# A minibinder for an EcoRII domain protein

The target was the restriction endonuclease type II EcoRII C-terminal domain-containing protein from Gammaproteobacteria.

Target sequence: MNLLRWPILSAIAVNPEPGSRWNCTLEHLFIEHGLRHFATQAITEGNKKPDFLFPSAGAYHDTEFPVENLRMLAVKTTCKDRWRQILNEADKIHQVHLFTLQEGVSLAQYREMRESGVRLVVPSSLHKKYPEAVRAELMTLGAFIAELTGLYADIP

Starting binder: MSDDDDEELDKLIKLLFKDPEFRRLLKDFIRNLSPVNEGRLVRHVTRVLRKNGKSDEQIFDVIVFLFFQDDEESKEEFLRIIEAIEEEEKKQ

This is the structural model for those sequences.
């Protein structure tokens, strides 16, 4: 079978409104790879609903849970439209993670994201589409899962 | 430099399409988008690629490629590929 008609990198089709199915895909990935400590549908300040909160909605609202151990993952298959909206989805979390399939961002755009507290999670095969200066700061999905699994290892 | 990563992803996709169970699960997922069908497909892809010695990052790249292609043209292309493979298998 010849898949050359299938332009893998350009055919990562970008839907500007990622549906709940993509969150569902990531949920299955998390569970299948050992990361069970997450919440979807959690409500934060102002009735906002980040795509994923870690390790749970309860931890986010617990005044005794260390805020430096909270994480948020937003999902935007393209980020050029509305990535700044994710900055207000969880008041306690100052560095947020953004999962994206965006093929590259300019160095200037990346610097704006970094200065705003956004860390990018990008599939490893797409890292080559980013400027070399940016690549060292990208996370893979595997690195994200491993970090969080380690962070929550002692949570029952 | 980066062409090797594209070739590896293409090889992994081709490996999956040779598997009749993958083709069945992919058709089920495309035709009936449900959490159950999605979970079955994710689990199967993970299992097949691990059995073939692939890393978690390789598995994640494949899953992202397959599941984040949700426009109608991509779905039609997946079905065309399945049909072509199944037609060739009938000739054998």
């Amino acid at each position: 079978m010849n898949l050359l008609r299938w332009p893998i990198l350009s055919a990562i089709a970008v839907n500007p409104e990622p549906g709940s199915r993509w969150n569902c895909t990531l949920e299955h990935l998390f569970i299948e790879h050992g990361l069970r400590h997450f919440a979807t549908q959690a409500i934060t300040e102002g009735n906002k609903k980040p795509d994923f909160l870690f390790p749970s909605a309860g931890a986010y609202h617990d005044t005794e849970f260390p805020v430096e151990n909270l994480r948020m993952l937003a999902v935007k298959t393209t980020c050029k439209d509305r990535w700044r909206q994710i900055l207000n989805e969880a008041d306690k979390i100052h560095q947020v993670h953004l999962f994206t399939l965006q093929e590259g961002v300019s160095l200037a755009q990346y610097r704006e994201m970094r200065e705003s507290g956004v860390r990018l999670v990008v599939p490893s095969s797409l890292h080559k589409k980013y400027p070399e200066a940016v690549r060292a700061e990208l996370m893979t999905l595997g690195a994200f899962i491993a970090e969080l699994t380690g962070l929550y290892a002692d949570i029952p | 430099m980066s062409d090797d990563d594209d070739e590896e992803l293409d090889k992994l996709i081709k490996l999956l399409f040779k598997d009749p169970e993958f083709r069945r699960l992919l058709k089920d997922f495309i035709r009936n988008l449900s959490p159950v069908n999605e979970g079955r497909l994710v689990r199967h892809v993970t299992r097949v690629l691990r059995k073939n010695g692939k890393s978690d990052e390789q598995i994640f790249d494949v899953i992202v490629f397959l599941f984040f292609q949700d426009d109608e043209e991509s779905k039609e292309e997946f079905l065309r590929i399945i049909e072509a493979i199944e037609e060739e298998e009938k000739k054998q």

Every structure and binding outcome here was computed, not measured.

## Around target Thr25 and His28

We begin with E38L/V42T. Binder Glu38 lay against target Cys24, Thr25 and His28, hydrogen-bonding to Thr25, and binder Val42 touched the same histidine. With this pair included, the binder was predicted to fall far short of the starting design, which remained the incumbent. No reliable pose emerged, so lost hydrogen bonds are only a possible explanation.

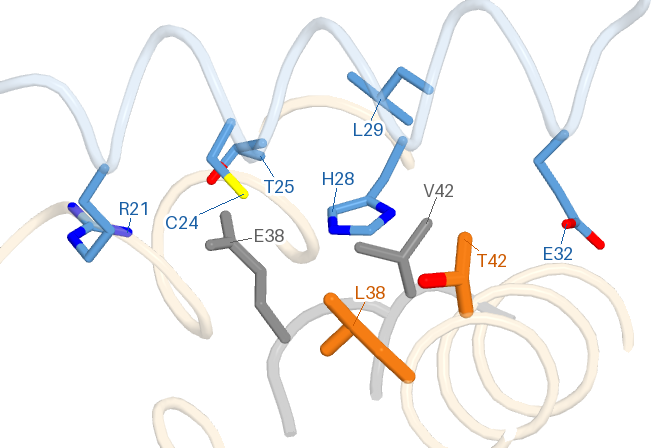
E38L/V42T overlaid on the earlier pose near target Thr25 and His28, with old side chains gray, new ones orange and target residues blue. Throughout, dashed lines are the polar contacts of just the one model drawn; some don't hold up in repeat predictions, and the text doesn't count them.

Next came L9F/F78W, at two positions without steady target contact. The prediction flagged little change in affinity. Binder Trp78 reached target Trp6, while binder Asp61 lost a hydrogen bond, perhaps an even trade. The incumbent stayed.

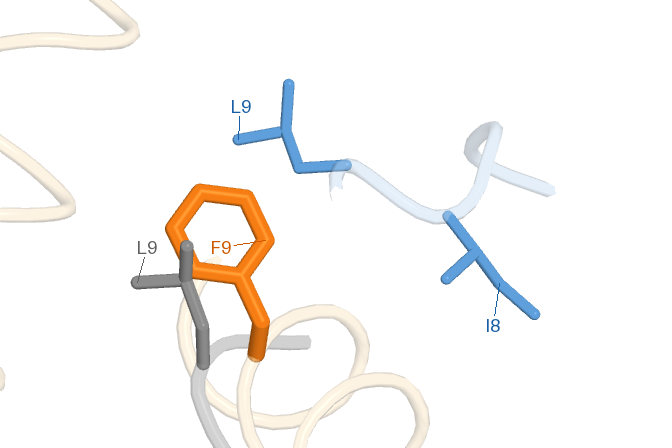
L9F beside target Ile8 and Leu9.

E38Q/F67E revisited binder Glu38 and changed Phe67, which touched target Thr25 and used its backbone to bond with target Arg21. The modelled hold was essentially unchanged, and neither mutation was kept. Gln38 retained a hydrogen bond to target Thr25, and Glu67 added a salt bridge to target Arg21, possibly offsetting the packing lost at position 38.

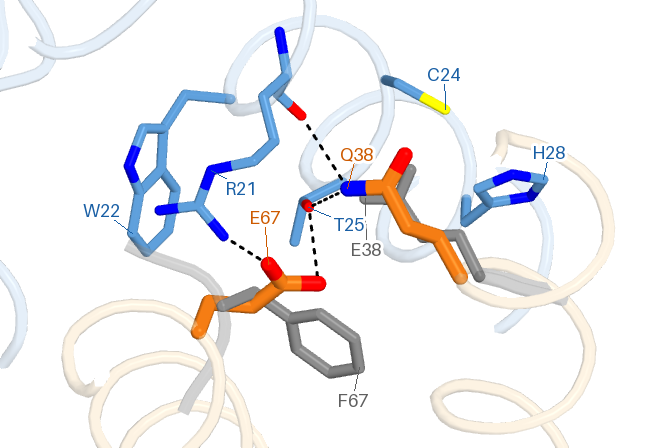
E38Q/F67E near target Arg21, Trp22 and Thr25.

## Target Glu32 and Lys128

L9M/T46I changed binder Leu9, still without a steady partner, and Thr46, which rested on target Glu32. The pair strongly disfavored predicted binding and was dropped. There was no trustworthy pose to inspect, though a larger, nonpolar isoleucine might sit poorly beside a carboxylate.

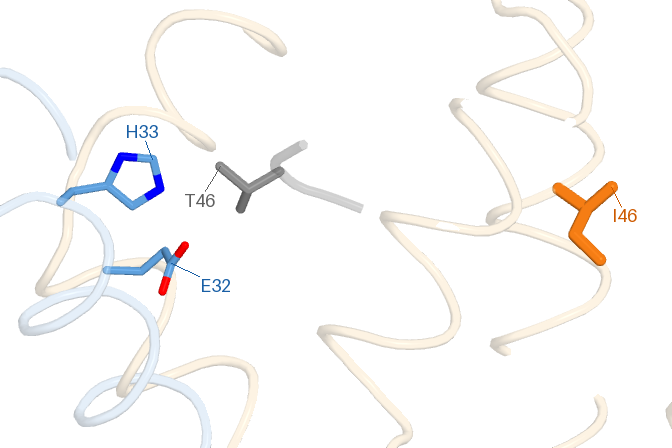
T46I overlaid on the earlier pose near target Glu32 and His33.

Before S2T/R43Q, binder Ser2 contacted target Lys128, and binder Arg43 leaned on target Glu32. The pair was expected to leave binding about equally potent, so the incumbent stood. In a shifted pose, Thr2 only grazed the lysine, while binder Arg47 gained a possibly compensating salt bridge to target Glu32.

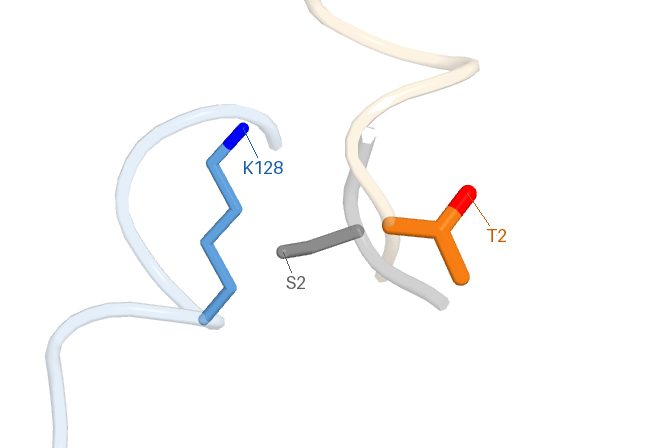
S2T beside target Lys128.

## Along the binder's fourth helix

F68M/I85V replaced binder Phe68, nestled against target Trp22 and Leu101, and binder Ile85, which had no steady contact. With both included, the binder was predicted to outbind the incumbent, and took its place. The pose shifted: Met68 met target Ile12, Val85 brushed target Met1, and polar contacts formed with target Glu32 and His33. Flexible methionine may have let the binder settle better, although neither mutation was tested alone.

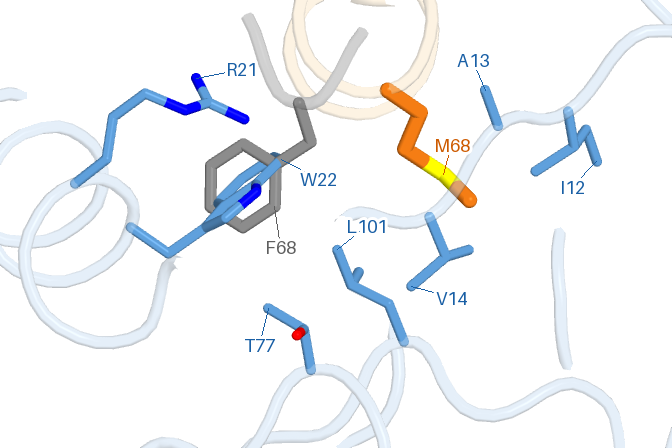
F68M among target Ile12, Trp22 and Leu101.

Then came F29T/I63Y. Binder Phe29 had grazed target Arg21, and binder Ile63 had rested on target Leu29. The prediction flagged an affinity loss, and the pair was dropped. Tyr63 hydrogen-bonded to target His33, but binder Glu38 lost some contacts, suggesting that the bulkier ring disturbed the fit nearby.

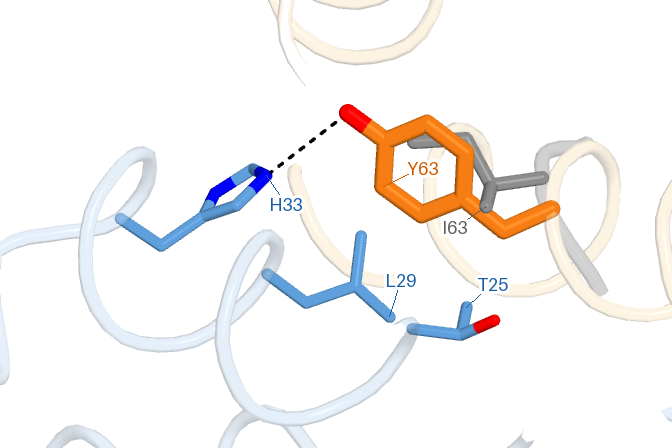
I63Y beside target Leu29 and His33.

F65L/D70N changed binder Phe65, now against target Ile8 and Leu9, and binder Asp70, salt-bridged to target Arg21. The computed hold hardly moved, and the incumbent stayed. Leu65 touched target Ile8 and Ile12, and Asn70 hydrogen-bonded to target Asn15 and Glu17, apparently an exchange of comparable contacts.

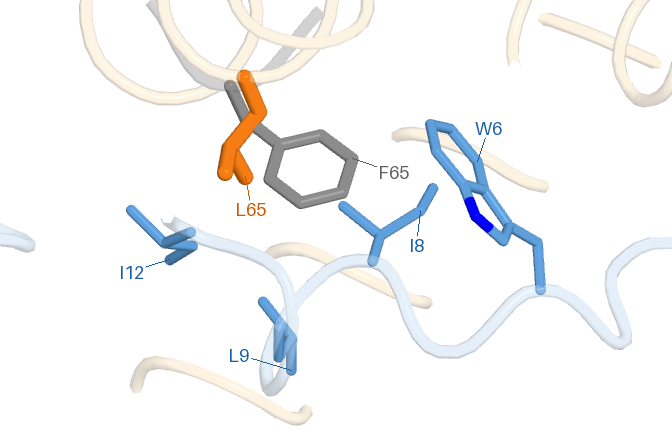
F65L near target Ile8, Leu9 and Ile12.

## The target helix from Arg21 to His33

In L33V/R47Q, the outgoing leucine touched target Arg21, and the arginine formed a salt bridge with target Glu32. The pair had a roughly neutral influence on predicted binding and was not kept. Neither replacement made steady contact, so those interactions probably contributed little.

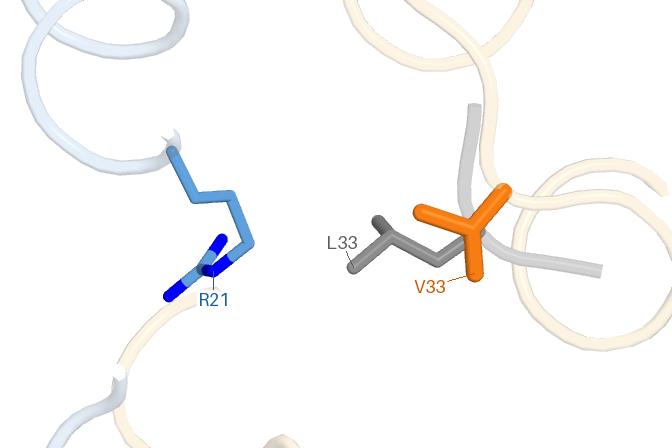
L33V near target Arg21.

The next step was L9I/P35S. Binder Leu9 by now touched the target's own Leu9, while binder Pro35 lay on target Cys24 and bonded through its backbone to target His28. The pair rendered the binder more potent in prediction, making a new incumbent. Ile9 kept its contact, and Ser35 added a second hydrogen bond to the histidine. That hydroxyl may have helped, but its effect cannot be separated from the isoleucine's.

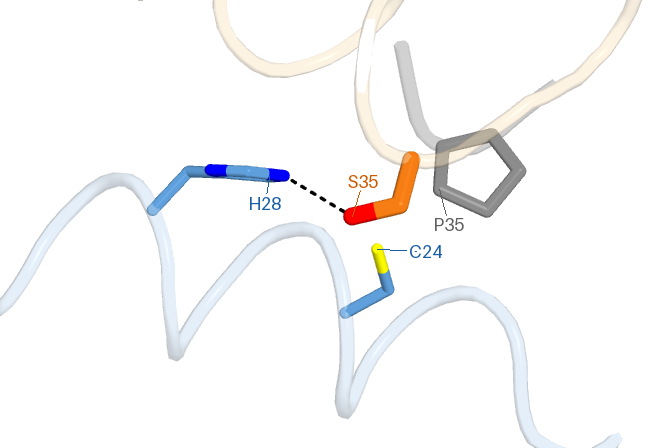
P35S beside target Cys24 and His28.

E38N/E88L changed binder Glu38, now also salt-bridged to target Arg21, and binder Glu88, which skimmed target Met1. Carrying these, the binder was expected to underperform the incumbent, which stayed. Leu88 had no steady partner. Asn38 kept one bond to target Thr25 but lost the other, along with the salt bridge, plausibly because asparagine is shorter and uncharged.

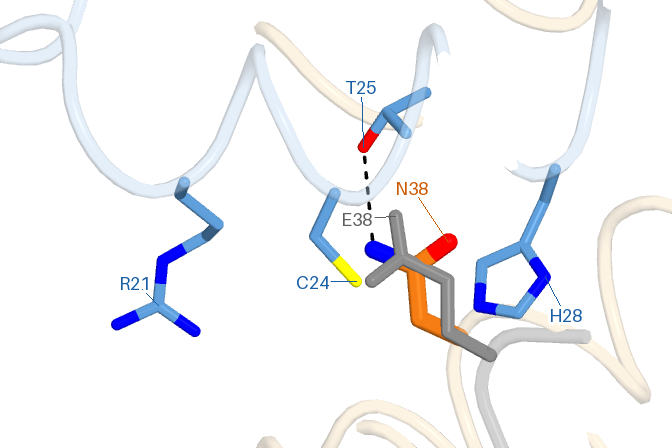
E38N near target Arg21, Thr25 and His28.

## The target's N-terminal stretch and the patch around Leu29

Before S2L/Q69R, binder Ser2 still held target Lys128, and binder Gln69 only brushed target Trp6, Ile12 and Asn15. With these mutations the modelled hold tightened, and both were carried forward. Leu2 settled on target Pro7 and Leu9, while binder Asp3 took over the lysine. Arg69 lay along target Ile12 and Val14, bonding to the former's backbone. Wider coverage of this hydrophobic stretch may explain the joint gain.

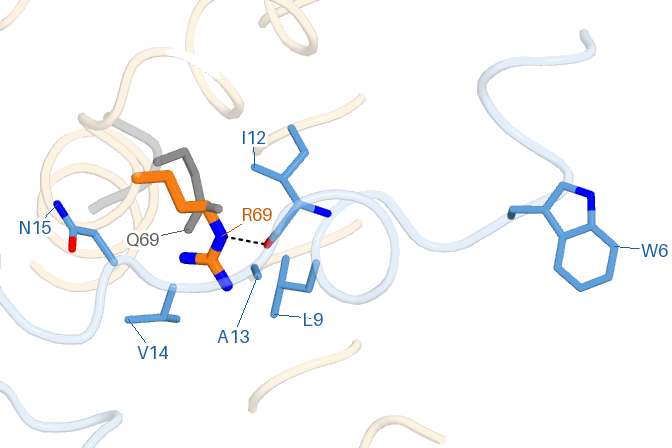
Q69R beside target Ile12, Val14 and Asn15.

D5A/F60Y changed binder Asp5, which had no steady contact, and Phe60, which sat among target Leu29, His33, Leu141, Gly142 and Ile145. The prediction flagged a large affinity loss, and the pair was dropped. Ala5 touched target Ser125, and Tyr60 kept the ring's neighbors while bonding to target His33. A hydroxyl may be costly in such a greasy site, and some packing elsewhere was lost.

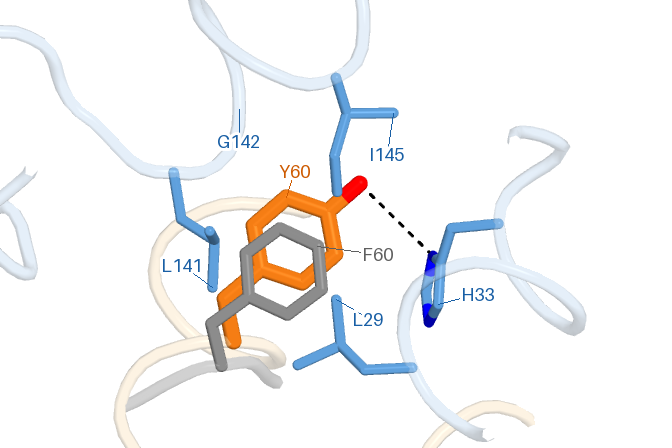
F60Y among target Leu29, His33, Leu141 and Ile145.

R43K/F60Y paired the same ring change with one at binder Arg43, which rested on target Glu32. The combination disfavored predicted binding and was not kept. Lys43 preserved its contact and Tyr60 again bonded to target His33, but binder Met68 and Arg69 lost hydrogen bonds. The shared tyrosine became the likelier culprit in both steps.

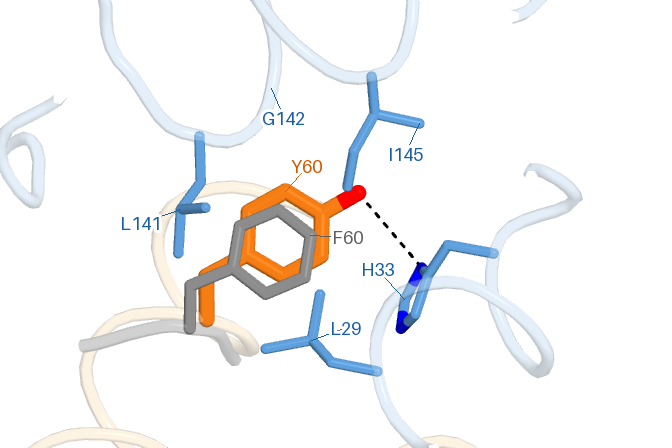
F60Y with target Leu29, His33 and Gly142.

K14R/E38A changed binder Lys14, which bonded to the backbone of target Leu4 and Trp6, and binder Glu38, which spanned target Arg21 to His28. The pair was predicted to render the binder far less potent, and the incumbent stayed. Arg14 kept those backbone bonds, whereas Ala38 scarcely reached target His28, pointing to the missing glutamate as the probable cause.

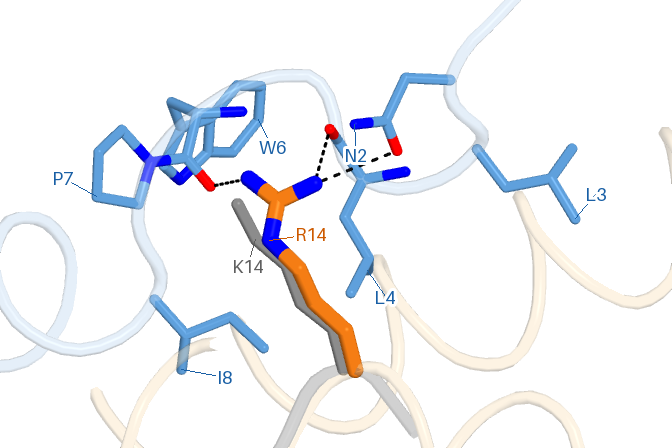
K14R near target Leu4, Trp6 and Ile8.

## What this target wants

The best design carried S2L/L9I/P35S/F68M/Q69R/I85V and was predicted to bind far better than the start.

Final binder: MLDDDDEEIDKLIKLLFKDPEFRRLLKDFIRNLSSVNEGRLVRHVTRVLRKNGKSDEQIFDVIVFLFMRDDEESKEEFLRIIEAVEEEEKKQ

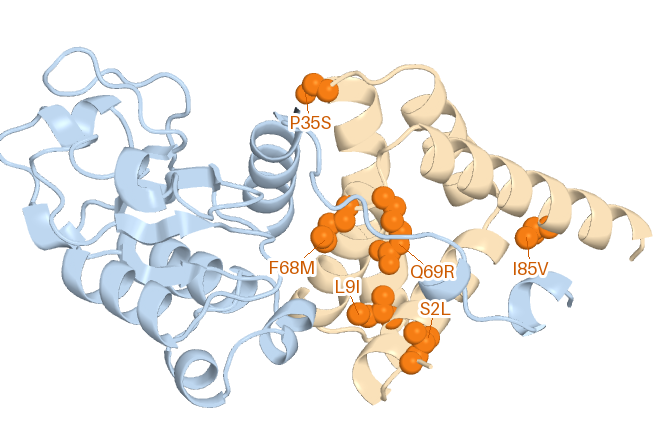
The final complex, with the target pale blue, the binder pale orange and side chains changed from the start as orange spheres.

The predictions favored a long, charged glutamate at binder position 38, reaching target Arg21 and Thr25, and phenylalanine at 60, in the hydrophobic patch around target Leu29 and Leu141. Binder Glu57 and Asp61 supplied hydrogen bonds nearby, but were never varied.

Predicted gains came in pairs: flexible Met68 with Val85, hydrogen-bonding Ser35 with Ile9, and nonpolar Leu2 with long-reaching Arg69. All but Ser35 ended up against the target's largely hydrophobic N-terminal stretch.

The same predictions argued against leucine, alanine or asparagine at binder position 38, tyrosine at 60 or 63, and perhaps isoleucine at 46, though each was tried alongside another mutation. Above all, they favored extending the interface while preserving its center, since a new hydrogen bond alone did not ensure a better design.